# A minibinder against an HTH cro/C1-type domain

The binder covers a mostly helical surface of an HTH cro/C1-type domain-containing protein from Actinomycetes. An alanine and a glycine form a low patch between a leucine and a valine, with acidic and basic side chains around them.

Target sequence: MAAPLPAVILRSAREIGLDFAGWRKVLGLTAAQVADRADITRGTLRKLEQGDPSVSFHVVLRVARALGVLDTLTDALDPLASDLGRARAGQLERKRVR

Starting binder: SRRFRRTAAYRIERARLLRRLREAVERELALDDDAGEAEAEEASREPGGVLYLFHLLRELDNA

Predicted complex (target, then binder):
């Protein structure tokens, strides 16, 4: 990294990493099992779980799939499923002629 | 109604439990690194452990 990342980005990366580790523990899977399923090394999984923002984006997707939460991740970005998207959808509905 | 309980007070309590869950995950990962697998599994079920806090969050979301 040539320049430091904003604090909010670092905090988000740490929270996401801990949430992946939490999912693994809730599912009763070892780090080795998740790494094997994601086709990544245990060291790479450890970097992700520690919130290292330099891991490649495909690693995030691979681990999400290995944990069975890839759809959960993609659904989180659905504009109509978020509080922001629902608020904007409500504003559009109020402008409809009826 | 029940939906109004999920606005401010519910969101505050859920955020508090989620923060506690993440702190528990961090502690248990440190045990895993020190070859404390059985200790981590035991800690997970104690009050304040990962599985304990996960169950509290599920109960809150189902209330």
């Amino acid at each position: 990294m040539a320049a430091p990342l904003p604090a909010v980005i670092l905090r988000s990366a740490r929270e996401i990493g801990l949430d992946f580790a939490g999912w693994r523990k809730v599912l009763g899977l070892t780090a080795a099992q998740v790494a094997d399923r994601a086709d990544i090394t245990r060291g790479t999984l450890r970097k992700l779980e520690q919130g290292d923002p330099s891991v490649s984006f495909h690693v995030v997707l691979r681990v999400a799939r290995a944990l069975g939460v890839l759809d959960t991740l993609t659904d989180a970005l659905d504009p109509l499923a978020s509080d922001l998207g629902r608020a904007r959808a409500g504003q559009l509905e109020r402008k409809r002629v009826r | 109604s029940r939906r109004f309980r999920r606005t401010a007070a519910y969101r505050i309590e859920r955020a508090r439990l989620l923060r506690r869950l993440r702190e528990a995950v961090e502690r248990e990962l440190a045990l895993d690194d020190d070859a404390g697998e059985a200790e981590a599994e035991e800690a997970s079920r104690e009050p304040g452990g990962v599985l304990y806090l996960f169950h509290l969050l599920r109960e809150l979301d189902n209330a």

The binder has 63 residues and lays its first helix along this surface, while its third helix reaches target K25 and V26. All structures and binding effects described here come from computation; none has been measured. Each candidate is made from the working design, the best binder up to that point, and is compared with it.

## 1. R22->N

R22->N, in the binder's first helix, is predicted to weaken binding sharply. The arginine lies against target E15 and L18 and forms salt bridges with E15 and D19. With asparagine, the binder cannot be placed reliably on the target. A short, neutral side chain probably offers too little to this acidic patch, and R22 stays.

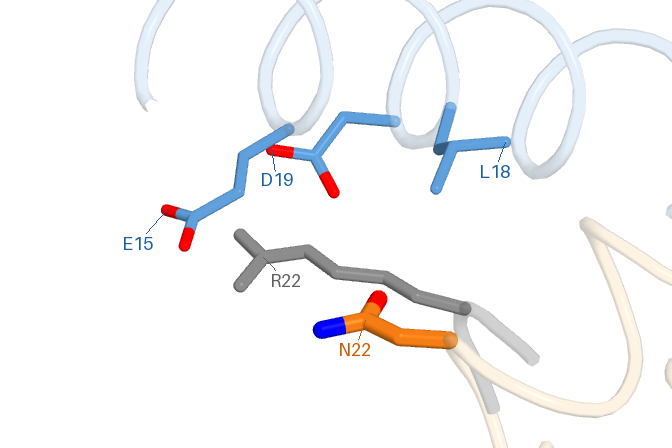
Binder R22->N beside target E15, L18 and D19, with the old side chain in gray, the new one in orange and target residues in blue. The close-ups each come from a single predicted structure, whose polar contacts are dashed; the text follows the consensus of the predictions, so the two can differ.

## 2. A38->G

The candidate carrying A38->G scores about level with the working design. This position is in the binder's second helix, and neither alanine nor glycine keeps up a contact with the target. The methyl group seems to matter little, and the mutation is not kept.

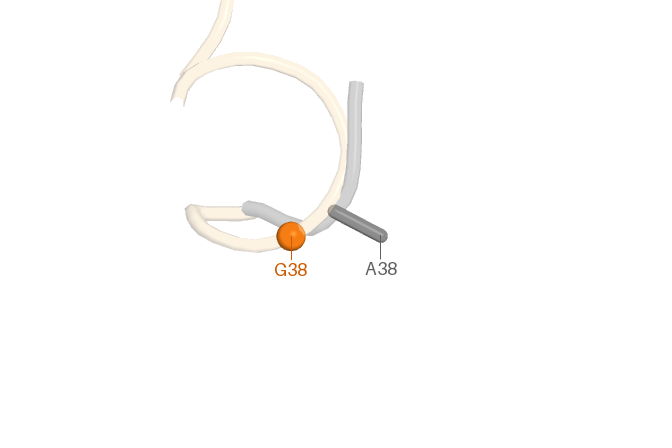
Binder A38->G, with the old binder laid onto the new pose and no target residue near enough to draw.

## 3. D32->W

D32->W is expected to reduce affinity greatly. The aspartate, in the first helix, forms a salt bridge with target K25, whereas the tryptophan candidate has no dependable bound arrangement. The mutation removes a negative charge and adds a bulky ring next to a basic part of the target, and either could be responsible. The working design is unchanged.

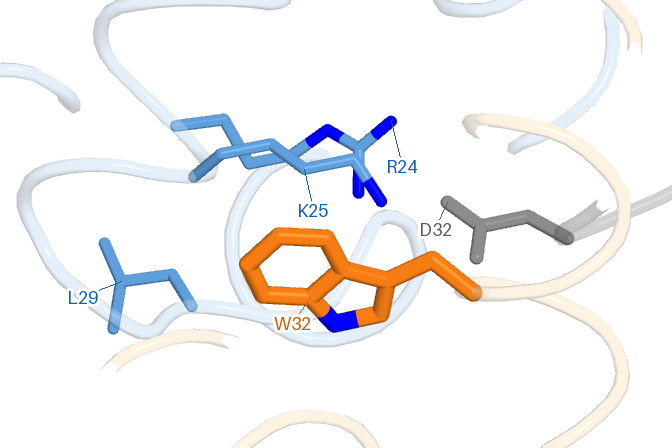
Binder D32->W with target R24, K25 and L29.

## 4. E28->S

With E28->S, predicted binding is essentially unchanged. The glutamate in the first helix rests against target K25 and pairs with its charge. Serine still touches that lysine and forms a hydrogen bond to it, which may make up for the missing salt bridge. With nothing gained, E28 remains.

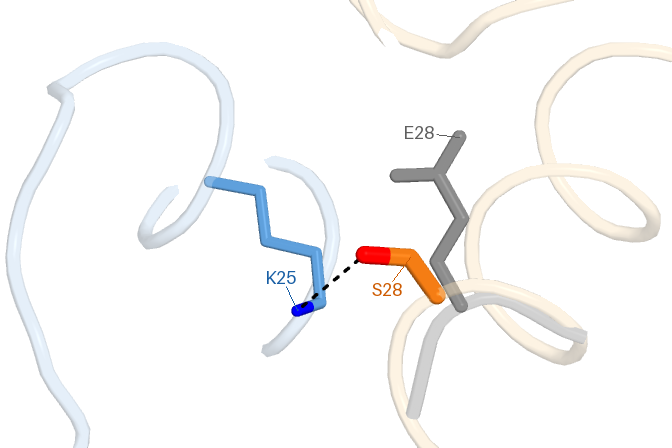
Binder E28->S next to target K25.

## 5. L21->F

L21->F is predicted to strengthen binding. Leucine at this first-helix position has no lasting contact with the target, but phenylalanine reaches target G22 and V26. Glycine leaves the helix surface exposed, so a flat ring can settle there beside the valine, and the added nonpolar contact likely explains the gain. F21 enters the working design.

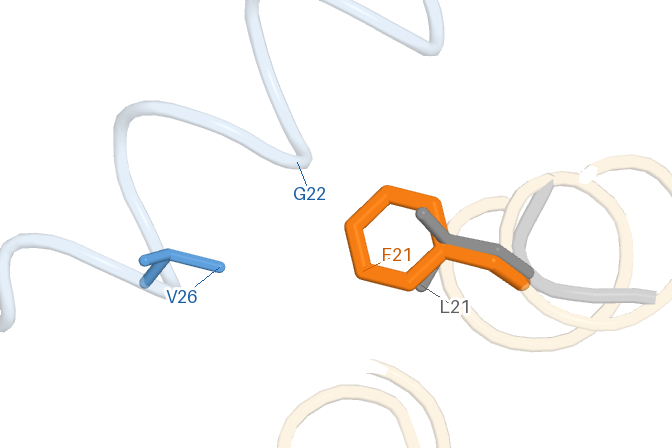
Binder L21->F with target G22 and V26.

## 6. F54->N

F54->N, in the third helix, leaves expected affinity about where it was. Both the phenylalanine and the smaller, polar asparagine touch target V26. Elsewhere, binder E37 gains a salt bridge with target R24. The ring may be dispensable, or the new bridge may offset its loss; this candidate cannot tell those apart. F54 is retained.

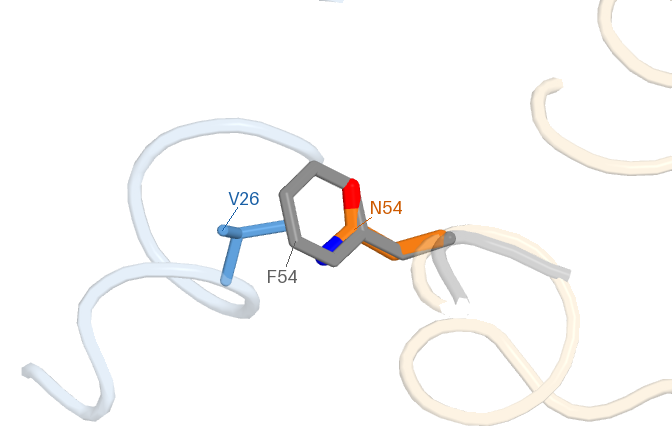
Binder F54->N beside target V26.

## 7. F54->Y

The F54->Y candidate scores neither clearly above nor clearly below the working design. Tyrosine lies against target V26 as phenylalanine does, and its hydroxyl finds no new partner on the target. The position appears tolerant of added polarity, and the working design keeps phenylalanine.

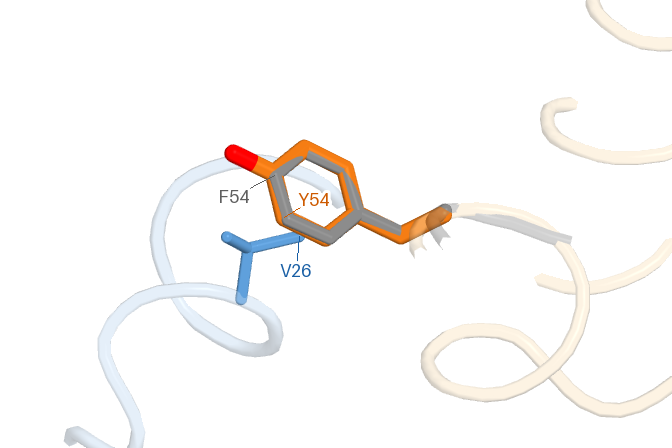
Binder F54->Y beside target V26.

## 8. F21->G

F21->G is expected to reduce affinity. Without a side chain, the position loses its hold on target G22 and V26, which supports the idea that the ring contributes by covering that surface. Glycine also tends to destabilize helices, a possible further cost. F21 stays.

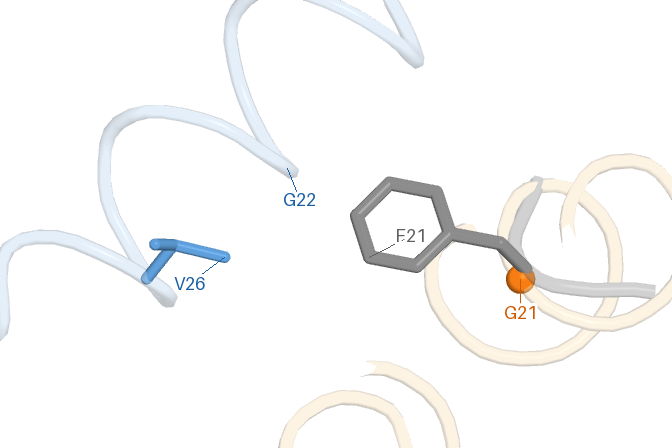
Binder F21->G with target G22 and V26.

## 9. V25->L

V25->L scores below the working design. Either side chain sits against target L18, A21 and G22, in the middle of the site, so the differences lie elsewhere. Binder F21 loses contact with target G22 and V26, and binder R22 no longer lies closely against target E15. A new salt bridge joins binder D34 to target R42. The longer leucine plausibly shifts the first helix enough to loosen its neighbors, and valine is kept.

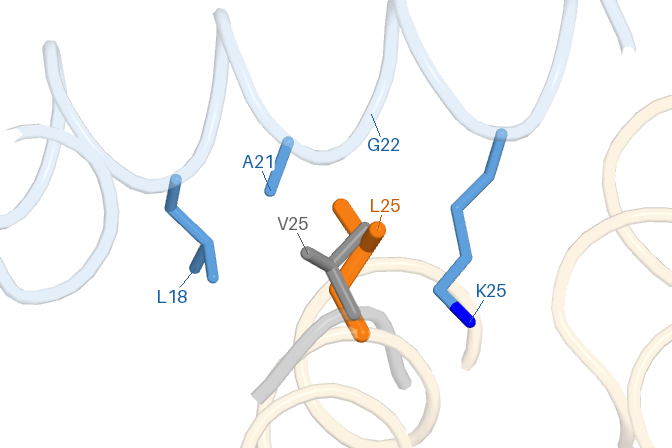
Binder V25->L among target L18, A21, G22 and K25.

## 10. E26->A

E26->A is expected to enhance affinity. The glutamate, in the first helix, forms a salt bridge with target R14, while alanine only grazes target L18. These contacts do not explain the gain. One possibility is that an exposed salt bridge is worth little here, whereas alanine favors the helix. The working design now carries F21 and A26.

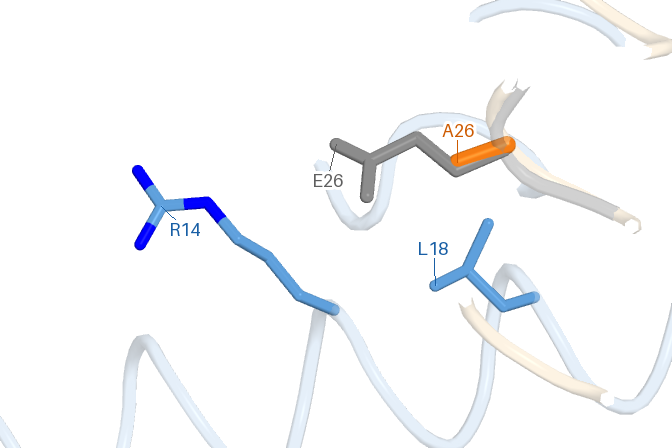
Binder E26->A with target R14 and L18.

## 11. E28->R

The E28->R candidate scores far below the working design. Glutamate pairs with target K25, and once arginine replaces it, the binder's placement becomes uncertain. Since neutral serine is tolerated here, losing the acid seems an insufficient reason. More likely, a long, positive side chain is unwelcome beside the lysine. The mutation is dropped.

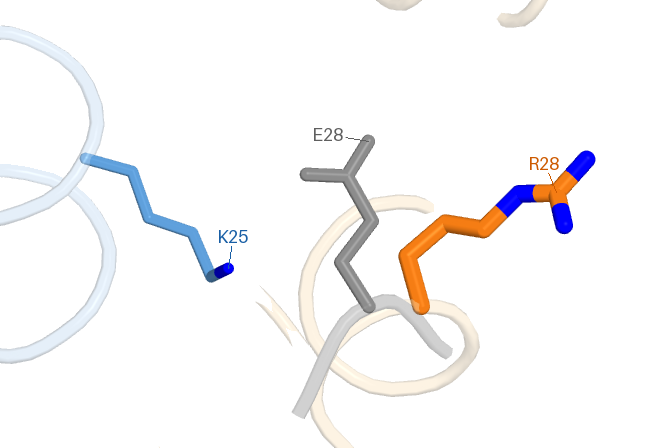
Binder E28->R near target K25, with the candidate laid onto the earlier design's pose.

## 12. D33->E

D33->E is predicted to have little effect on binding. Either acid reaches from the first helix to form a salt bridge with target R46, whose flexible side chain can presumably accommodate both lengths. Binder E37 loses a hydrogen bond to the backbone of target A31, with no evident net cost. D33 remains in place.

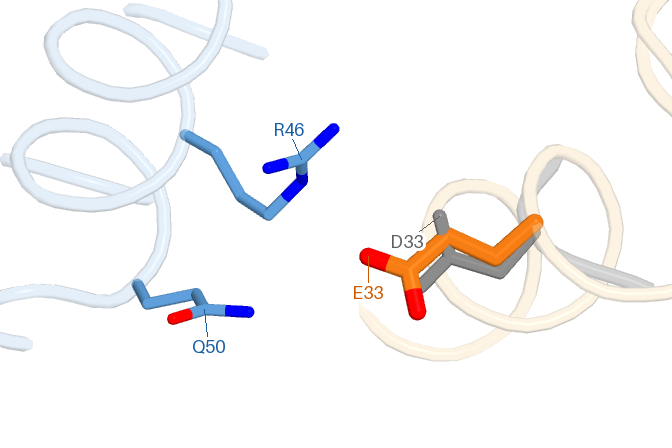
Binder D33->E with target R46 and Q50.

## 13. E28->V

E28->V is predicted to weaken binding. Valine touches target K25 but cannot reproduce the glutamate's salt bridge. In addition, binder V50 loses its contact with that lysine, and binder E37 its hydrogen bond to the backbone of target A31. Taken with serine and arginine, this suggests that position 28 suits a side chain able to accept a hydrogen bond from the lysine. Glutamate stays.

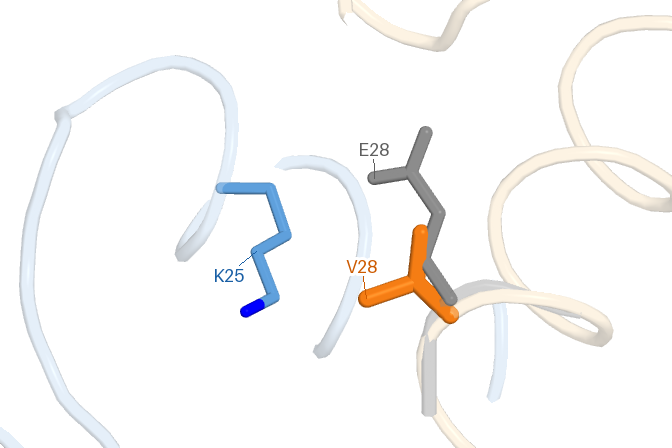
Binder E28->V next to target K25.

## 14. R22->K

A large reduction in affinity is expected from R22->K. Lysine preserves the salt bridges with target E15 and D19 but lacks the arginine's close fit against target E15 and L18. Binder E28 also loses its bridge to target K25. Positive charge alone therefore seems inadequate: the reach and flat guanidinium group of arginine probably supply something that neither lysine nor asparagine can. R22 is kept.

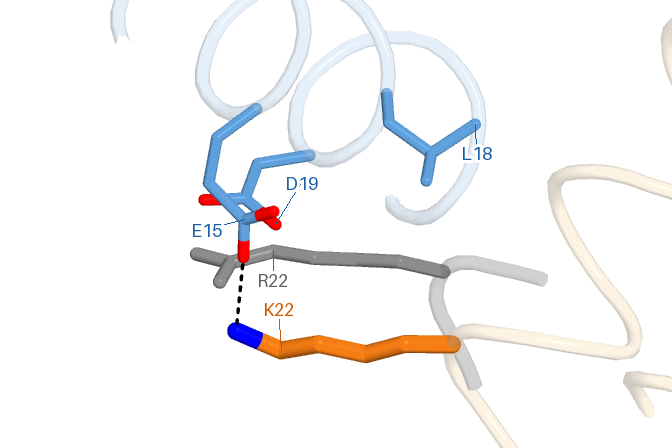
Binder R22->K with target E15, L18 and D19.

## 15. D32->E

D32->E scores above the working design. At this stage the aspartate forms salt bridges with both R24 and K25 of the target, and glutamate has the same partners, so the contacts alone do not account for the difference. Its extra methylene may let the carboxylate approach them with better geometry. E32 is carried forward alongside F21 and A26.

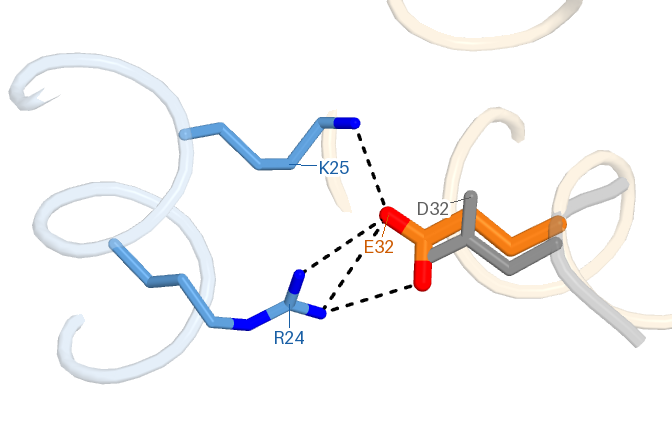
Binder D32->E with target R24 and K25.

## 16. L29->Y

L29->Y is predicted to weaken binding severely. The leucine, on the contact face of the first helix, rests against target A21. The tyrosine candidate yields no trustworthy complex, so its contacts cannot be read. A large, rigid ring with a polar tip may simply not fit where the helices meet. Leucine remains.

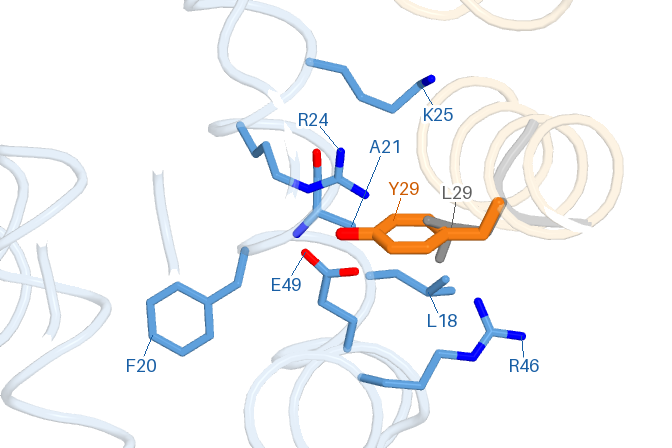
Binder L29->Y, laid onto the earlier design's pose, with target residues including L18, A21, R24, K25 and R46.

## The final design

The best design of the run is L21->F + E26->A + D32->E, which scores far above the starting binder and has a confidently predicted interface.

Final sequence: SRRFRRTAAYRIERARLLRRFREAVARELALEDDAGEAEAEEASREPGGVLYLFHLLRELDNA

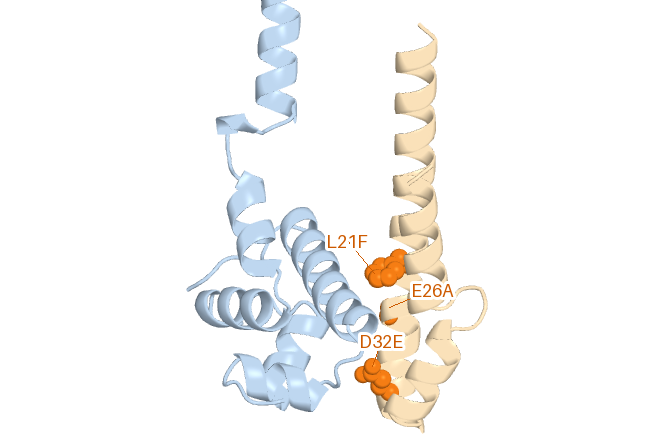
The whole final complex, with the target in pale blue, the binder in pale orange and the side chains from L21->F + E26->A + D32->E as orange spheres.

## What this target wants from a binder

The predictions favor a first helix with a closely fitted nonpolar center. Binder F21 lays an aromatic ring over target G22 and V26, where leucine and glycine do less well. A compact valine at binder position 25 covers target L18, A21 and G22, and binder L29 meets target A21. The larger replacements tried, leucine at 25 and tyrosine at 29, are disfavored.

Around that center, the predictions favor complementary charges. Binder position 22 calls for arginine, which pairs with target E15 and D19 while lying against L18; even lysine is a poor substitute. The target's basic side suits acids: glutamate at binder position 32 for target R24 and K25, and either aspartate or glutamate at 33 for target R46. Tryptophan at 32 is best avoided. Binder position 28 can serve target K25 with glutamate or serine, whereas valine and especially arginine are predicted to weaken binding. Not every salt bridge is worth keeping, since alanine at binder position 26 scores above the glutamate that pairs with target R14.

The other helices complete the modelled interface. Binder E37 meets target R24, T30 and the backbone of A31, binder V50 touches target K25, and binder L51 and F54 touch target V26. Of these binder positions only 54 is varied in the run, and it accepts asparagine or tyrosine with little change in predicted affinity.